# A nanobody against a CENP-V/GFA domain protein

A methionine, flexible and hydrophobic, sits in a target loop facing the starting nanobody's framework and CDR3. It belongs to a CENP-V/GFA domain-containing protein from an unclassified Hydrogenophaga. Every structure and binding effect described here is computed, not measured.

Target sequence: MTGRCHCGAVSLSAEINPARVFVCHCADCQVLTGSAFRVVAPVVPGSLQVQGNIKGYARTADSGAVRWQFFCPECGTPLYAGAQGGVGMATVRVGVLAERDQLRPTAQLWRRSAQPWVGSLGDVPACERQELLG

Starting nanobody: QVQLQESGGGLVQAGGSLRLSCAASGSTSSIFDTGWYRQAPGKEREFVAAIIYNGRTYYADSVKGRFTISRDNAKNTVYLQMNSLKPEDTAVYYCAVTLRDNPLEDYWGQGTQVTVSS

Structure prediction before any mutation:
Amino acid sequence: MTGRCHCGAVSLSAEINPARVFVCHCADCQVLTGSAFRVVAPVVPGSLQVQGNIKGYARTADSGAVRWQFFCPECGTPLYAGAQGGVGMATVRVGVLAERDQLRPTAQLWRRSAQPWVGSLGDVPACERQELLG
Amino acid sequence: QVQLQESGGGLVQAGGSLRLSCAASGSTSSIFDTGWYRQAPGKEREFVAAIIYNGRTYYADSVKGRFTISRDNAKNTVYLQMNSLKPEDTAVYYCAVTLRDNPLEDYWGQGTQVTVSS
């Protein structure tokens, strides 16, 4: 599967198992994503290839392990997380993958931290594009 | 919780061989993939090799044909056989694992030094 940041300065390819697509509802994932939850897929180890300049933000997990969040420094698009030097056991943000429509979530983490409205999005007034809703 | 202990590092002449071991303890049934990484002084940590849950193996281009990763499930141990060692392989070698049900966490050993002299 292939992906890129919004501006195109960074691209990536990876082997993805479509049976392993995760939604995480924890508070850190909400902040790191700027959204109600994060959607990620682990890569097959060693299969992640990245082209272009990336920037990392180091974060220490509760276990004491350091995990890096990698993003495009030009447009800010978050791309993947993992170890520094970054390719072995990475998780890719599903939204940057060209094949993202084929990657349905298969598991949820931290559901007790989920925003309560996530399960009822179908009840929210909607339009097909960005017209005003009446 | 998973704990990892590397062993088998040391000093070796160029062209020589070493075998690294990564012994896992604790919640070992939760382990999904196991990998080896290395970090030379002044450089970023880099991927070396991995063996995934179904036994498939992957290698960095710099080590293909020289290094072999293998697993002994009875001993909860993953090995890295390093042959035809070069001075450029000098680094601290770390093993790390990912978990089956939580891809957002991984566990790392404390590392073992490998030094290859010319």

Numbering is sequential along each chain, not by an antibody scheme. Every substitution is in the binder, and the starting design is the initial running best.

## Phe32Leu

Q: True or false: Phe32Leu is predicted to weaken binding.

A: True. In CDR1, Phe32 rests against target Arg20, which leucine only grazes. Binder Arg100 also loses its backbone hydrogen bond to that arginine. A flat aromatic ring probably supports the arginine better than a branched side chain does.

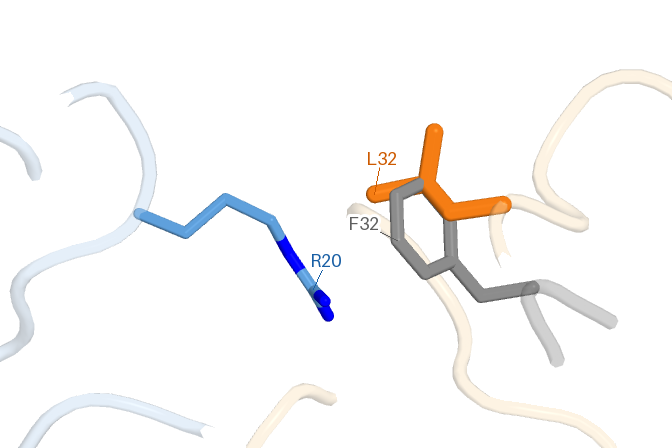
Phe32Leu beside target Arg20, with the old side chain gray, the new one orange and target residues blue. Each close-up shows one of several predicted models, with close polar atoms joined by dashes; only those that persist from model to model count as bonds in the text.

## Asp101Val

Q: Were the binder to carry Asp101Val, how would it fare against the running best?

A: Likely on par in predicted binding. Both side chains merely brush target Phe22 and Leu109, so this CDR3 position seems too peripheral to reward hydrophobicity. Binder Arg56 loses its salt bridge to target Glu15 at no evident cost. Asp101 stays.

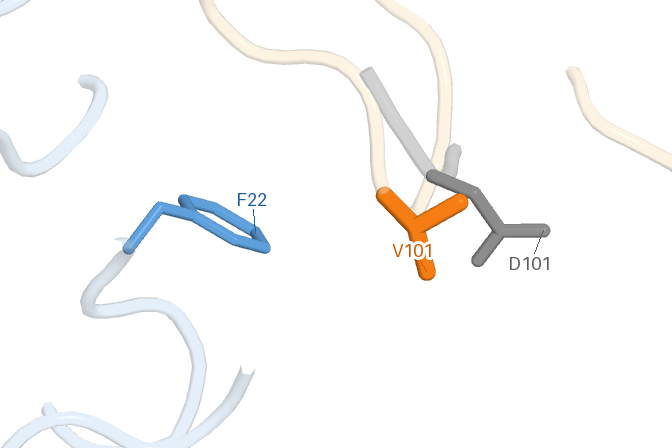
Asp101Val near target Phe22.

## Tyr58Phe and Pro103Gly

Q: Would the binder be expected to bind better or worse after Tyr58Phe and Pro103Gly?

A: Neither; it should be similar. In CDR2, Phe58 keeps tyrosine's contact with target Val44 but leaves Pro45. In CDR3, glycine gives up proline's packing against target Phe22 and Pro42. Binder Asn102 and Leu104 gain contacts with target Leu109 and Val40 respectively, which may compensate. Neither substitution is kept.

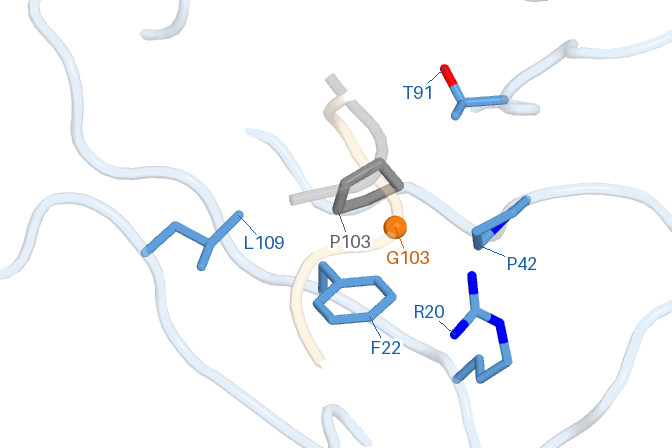
Pro103Gly among target Arg20, Phe22, Pro42, Thr91 and Leu109.

## Arg100Asn and Leu104Gly

Q: What is the predicted verdict on Arg100Asn with Leu104Gly?

A: Detrimental. Asn100 lacks the backbone hydrogen bond to target Arg20. Gly104 makes one to target Arg67, but has no side chain to replace leucine against target Cys24 and Leu109. Either CDR3 loss could be responsible.

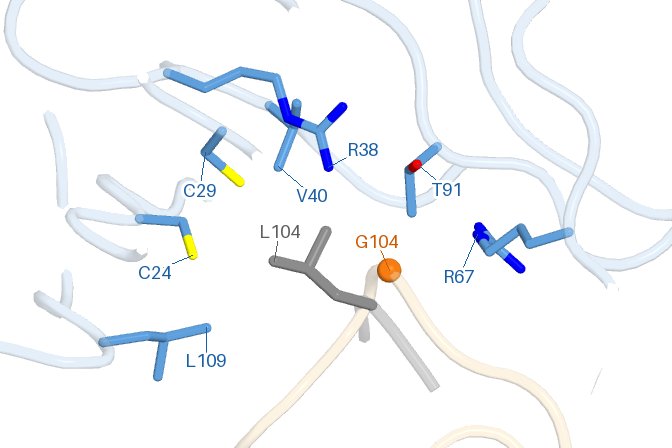
Leu104Gly near target Cys24, Arg67 and Leu109.

## Val97Glu and Arg100Val

Q: True or false: Val97Glu with Arg100Val makes a weaker binder in the model.

A: True. Val97 lightly touches target Met89, and Arg100 bonds through its backbone to target Arg20; neither replacement holds a steady contact. The pose shifts, and framework Trp108 leaves target Ala83. The new charge or the missing arginine may unsettle CDR3.

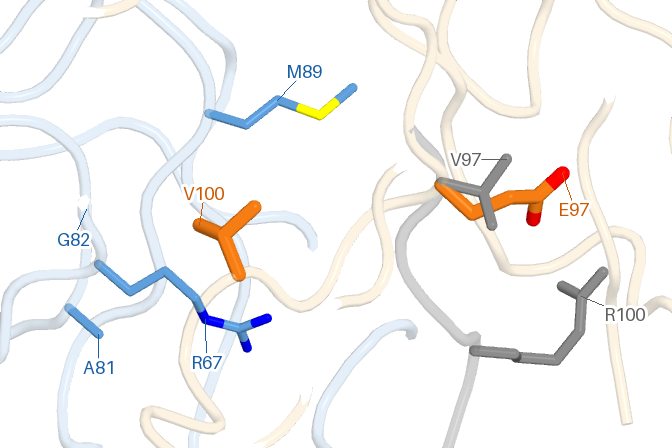
Val97Glu and Arg100Val near target Arg67 and Met89, with the old binder laid onto the new pose.

## Gly35Ala and Thr98Ala

Q: How would a binder carrying Gly35Ala and Thr98Ala compare with the running best?

A: Likely better, by prediction, and this variant becomes the running best. Gly35 in CDR1 has no steady contact, whereas alanine just reaches target Pro45 and Met89. Ala98 in CDR3 packs against target Met89 as threonine does, and binder Pro103 gains target Leu109, although some framework contacts lapse. Small nonpolar groups may suit the methionine's surroundings, but neither substitution can be credited alone.

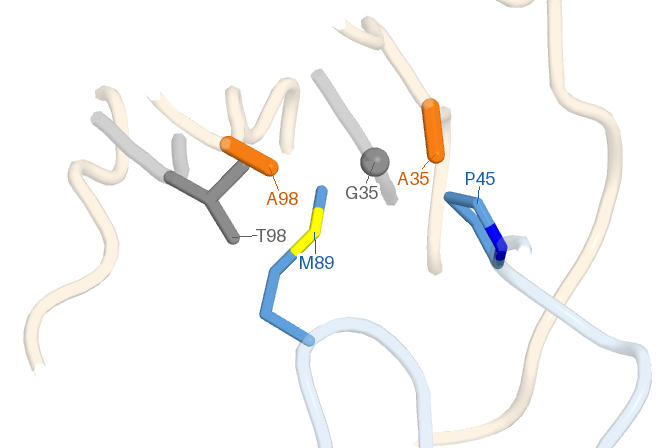
Gly35Ala and Thr98Ala beside target Pro45 and Met89.

## Arg100Leu and Pro103Leu

Q: Is binding predicted to be better or worse after Arg100Leu and Pro103Leu?

A: Worse, apparently. Leu100 loses the backbone hydrogen bond to target Arg20. Leu103 keeps proline's contacts with target Phe22 and Leu109 but leaves Pro42, and the pose shifts. The backbone bond to target Arg67, made by Leu104 in the running best, passes to Leu103, while Leu104 leaves target Cys24. Arginine may help set the loop's shape, since each replacement loses a bond made by the backbone.

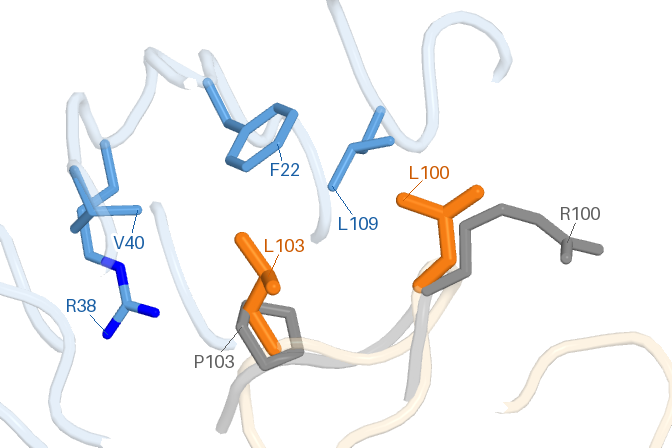
Arg100Leu and Pro103Leu near target Phe22 and Leu109, with the old binder laid onto the new pose.

## Tyr58Trp and Leu104Arg

Q: What verdict does the model give on Tyr58Trp with Leu104Arg?

A: Detrimental. Trp58 extends tyrosine's contact with target Val44 to Glu15 and Ser47. Arg104 still lies against target Cys24 and Leu109, but loses the backbone bond to Arg67. A positive charge may be unwelcome near target Arg38 and Arg67, though the tryptophan could also be at fault.

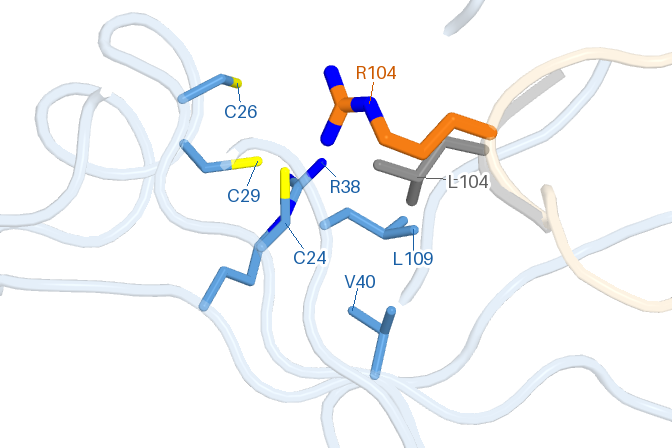
Leu104Arg near target Cys24, Arg38 and Leu109.

## Asn102Ser and Leu104Ile

Q: True or false: Asn102Ser with Leu104Ile lowers predicted affinity.

A: True. Serine loses asparagine's faint touch on target Leu109. Ile104 retains target Cys24 and the backbone bond to Arg67, but no longer packs against Leu109. Isoleucine branches closer to the backbone than leucine, so shape may matter here as well as hydrophobicity.

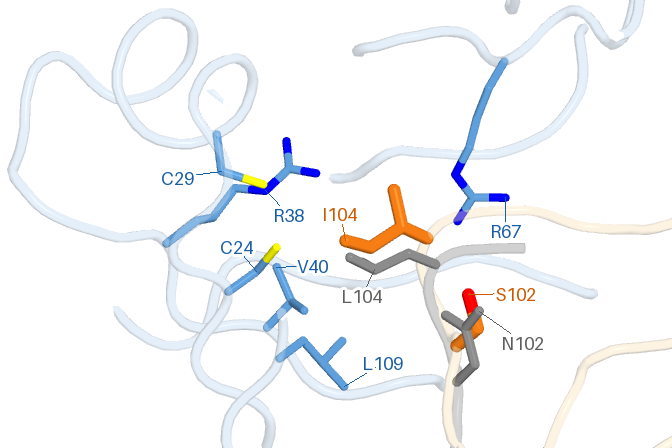
Asn102Ser and Leu104Ile near target Cys24, Arg67 and Leu109.

## Phe32Ser

Q: Were the binder to carry Phe32Ser, how would its modelled binding compare?

A: Likely worse than the running best. Serine scarcely reaches target Arg20, where the ring packs. Binder Asp33 gains a salt bridge to that arginine and binder Tyr53 a hydrogen bond to target Asn17, but these do not make up the difference. As with leucine, the missing ring is the likely cause.

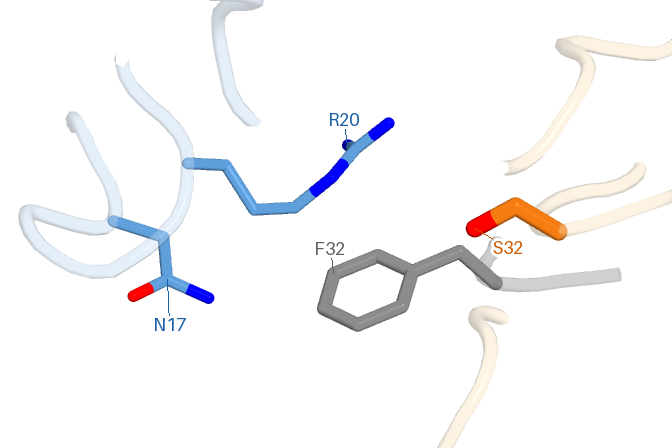
Phe32Ser near target Asn17 and Arg20.

## Ala98Asp

Q: Should the binder bind better or worse after Ala98Asp?

A: Better, the model predicts, and this variant becomes the running best. Position 98 trades packing against target Met89 for a salt bridge with target Arg20, while binder Phe32 keeps its place. Binder Ala35 also settles against target Pro45, and Trp108 against target Gly88. Because this substitution comes alone, the gain is its own, probably from placing a negative charge beside the arginine.

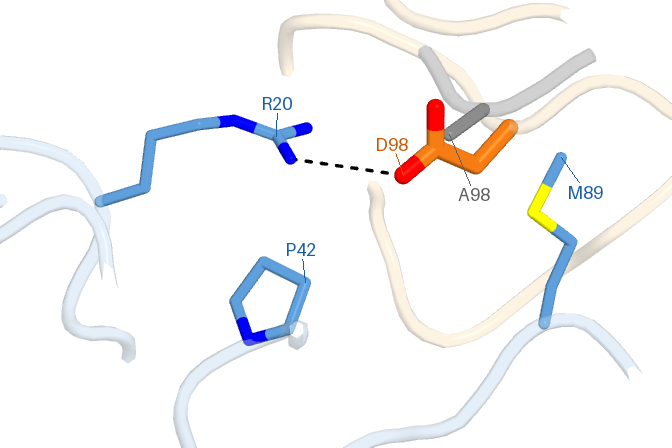
Ala98Asp among target Arg20, Pro42 and Met89.

## Phe32Tyr and Leu104Tyr

Q: What is the computed verdict on Phe32Tyr with Leu104Tyr?

A: Detrimental. Tyr32 keeps a ring against target Arg20 and adds a hydrogen bond to target Asn17. Tyr104 still meets target Cys24 and Leu109 but loses the backbone bond to Arg67, and binder Pro103 leaves target Pro42. Bulk at 104 is the likelier culprit, though the pairing leaves this open.

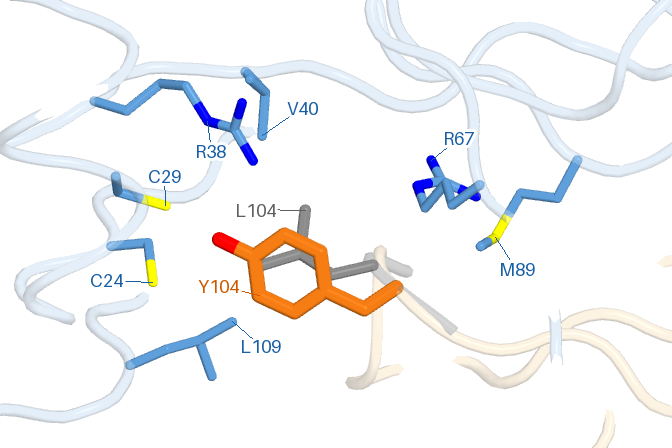
Leu104Tyr near target Cys24, Arg67 and Leu109.

## Asp33Met and Tyr58Asn

Q: True or false: Asp33Met with Tyr58Asn is expected to weaken binding.

A: True, and by a wide margin. Met33 in CDR1 packs against target Pro45 as aspartate does. Asn58 exchanges the ring's contact with target Val44 for a hydrogen bond to the Pro45 backbone. Losing an acid near target Arg20, or aromatic cover over Val44, could hurt, but the contacts hardly explain so large a drop.

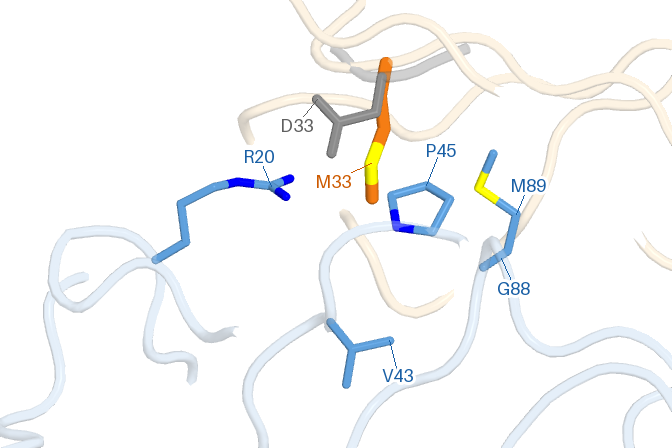
Asp33Met near target Arg20, Pro45 and Met89.

## Asp106Gln

Q: With Asp106Gln, how would the binder fare against the running best?

A: Likely worse in computed binding. In CDR3, Asp106 forms a salt bridge with target Arg67 and packs against target Met89. Glutamine keeps the packing and bonds to the methionine's backbone, but loses the bridge. A neutral amide seems a poor replacement for that charge pair.

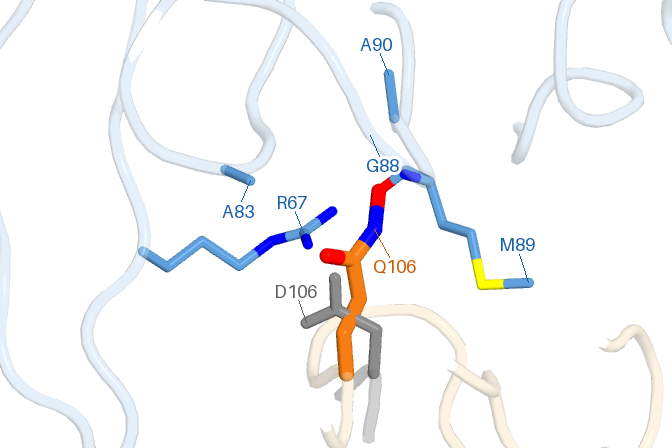
Asp106Gln beside target Arg67 and Met89.

## Asp98Glu and Leu99Ile

Q: Would predicted binding be better or worse after Asp98Glu and Leu99Ile?

A: Far worse, apparently. Glu98 keeps the salt bridge to target Arg20 and adds packing against target Pro42 and Met89. Ile99 preserves leucine's backbone bond to Arg20. Binder Ala35 and Trp108 lose target Pro45 and Gly88 respectively. The longer acid or altered branching may strain CDR3, but the contacts do not account for the size of the loss.

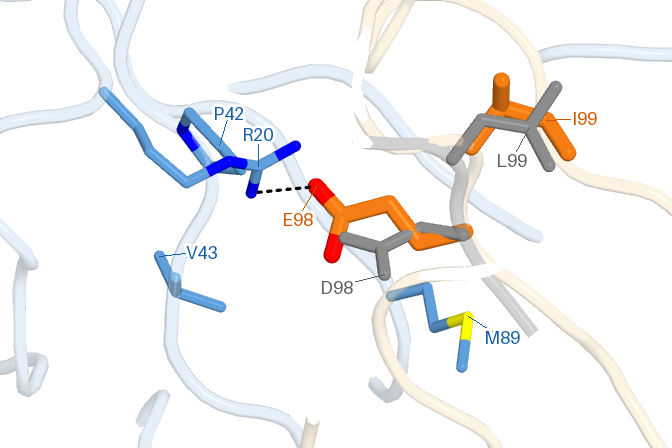
Asp98Glu and Leu99Ile near target Arg20, Pro42 and Met89.

## Asp33Glu and Pro103Tyr

Q: What is the predicted verdict on Asp33Glu with Pro103Tyr?

A: Strongly detrimental. In the running best, Asp33 meets target Pro45, and Pro103 meets target Phe22 and Pro42. The variant cannot be placed reliably on the target, so its contacts are unknown. Both replacements are larger, making crowding a possibility.

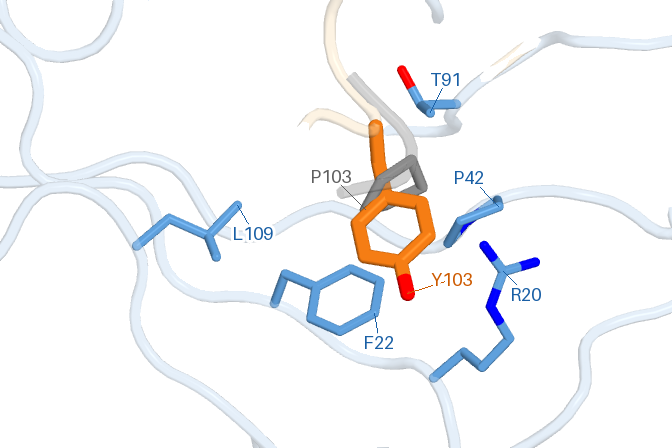
Pro103Tyr near target Phe22, Pro42 and Leu109.

## Ala96Val and Pro103Ile

Q: True or false: Ala96Val with Pro103Ile leaves a weaker binder, by prediction.

A: True, much weaker. Val96, at the base of CDR3, packs against target Met89 as alanine does. Ile103 keeps target Phe22 and Pro42 and adds Thr91. However, binder Arg100 loses its backbone bond to target Arg20, and Leu104 leaves target Leu109. Extra bulk at either position may displace the loop.

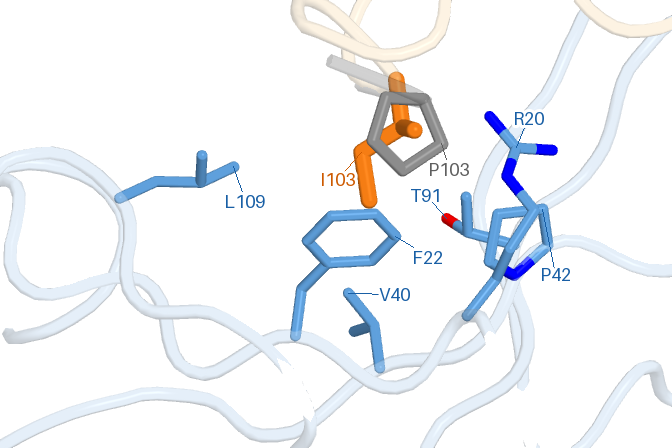
Pro103Ile among target Phe22, Pro42 and Thr91.

## The overall best design

The best design comes from the Ala98Asp variant and differs from the start by Gly35Ala and Thr98Asp. It is predicted to bind far better than the starting nanobody, with moderate confidence in the modelled interface.

Final sequence: QVQLQESGGGLVQAGGSLRLSCAASGSTSSIFDTAWYRQAPGKEREFVAAIIYNGRTYYADSVKGRFTISRDNAKNTVYLQMNSLKPEDTAVYYCAVDLRDNPLEDYWGQGTQVTVSS

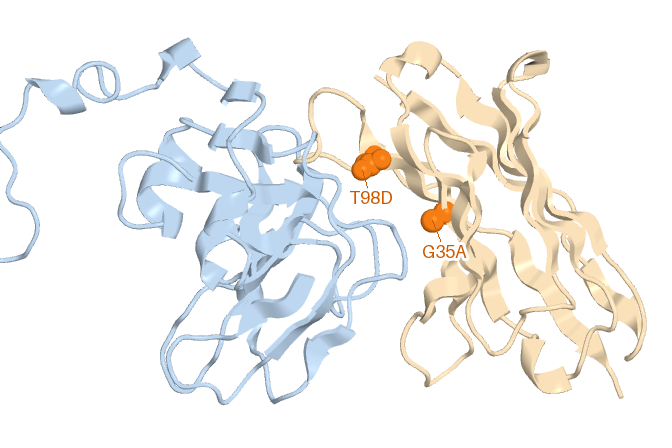
The whole final complex, with the target pale blue, the binder pale orange and side chains that differ from the start as orange spheres.

## What this target wants from a binder

The predictions favor short acids facing the target's arginines: binder Asp98 at Arg20 and Asp106 at Arg67. They also favor an aromatic ring at binder position 32 against target Arg20, with the backbones of binder Leu99 and Arg100 bonding to the same residue. Single substitutions support the choices at 32, 98 and 106.

The remaining preferences rest on paired substitutions and are less certain. Binder Leu104 suits target Cys24 and Leu109, and compact Pro103 suits target Phe22 and Pro42. Small binder residues Ala35 and Ala96 fit against target Pro45 and Met89 respectively. Binder Asp33 is best left beside target Pro45, and a tyrosine-sized ring at 58 over target Val44.

The predictions argue against removing the ring at 32, neutralizing 106, replacing Arg100 or Leu104, or enlarging 33, 96 or 103, and they caution against lengthening the acid at 98. Added contacts alone are a poor guide: the favored designs pair charges while keeping CDR3 seated against the target.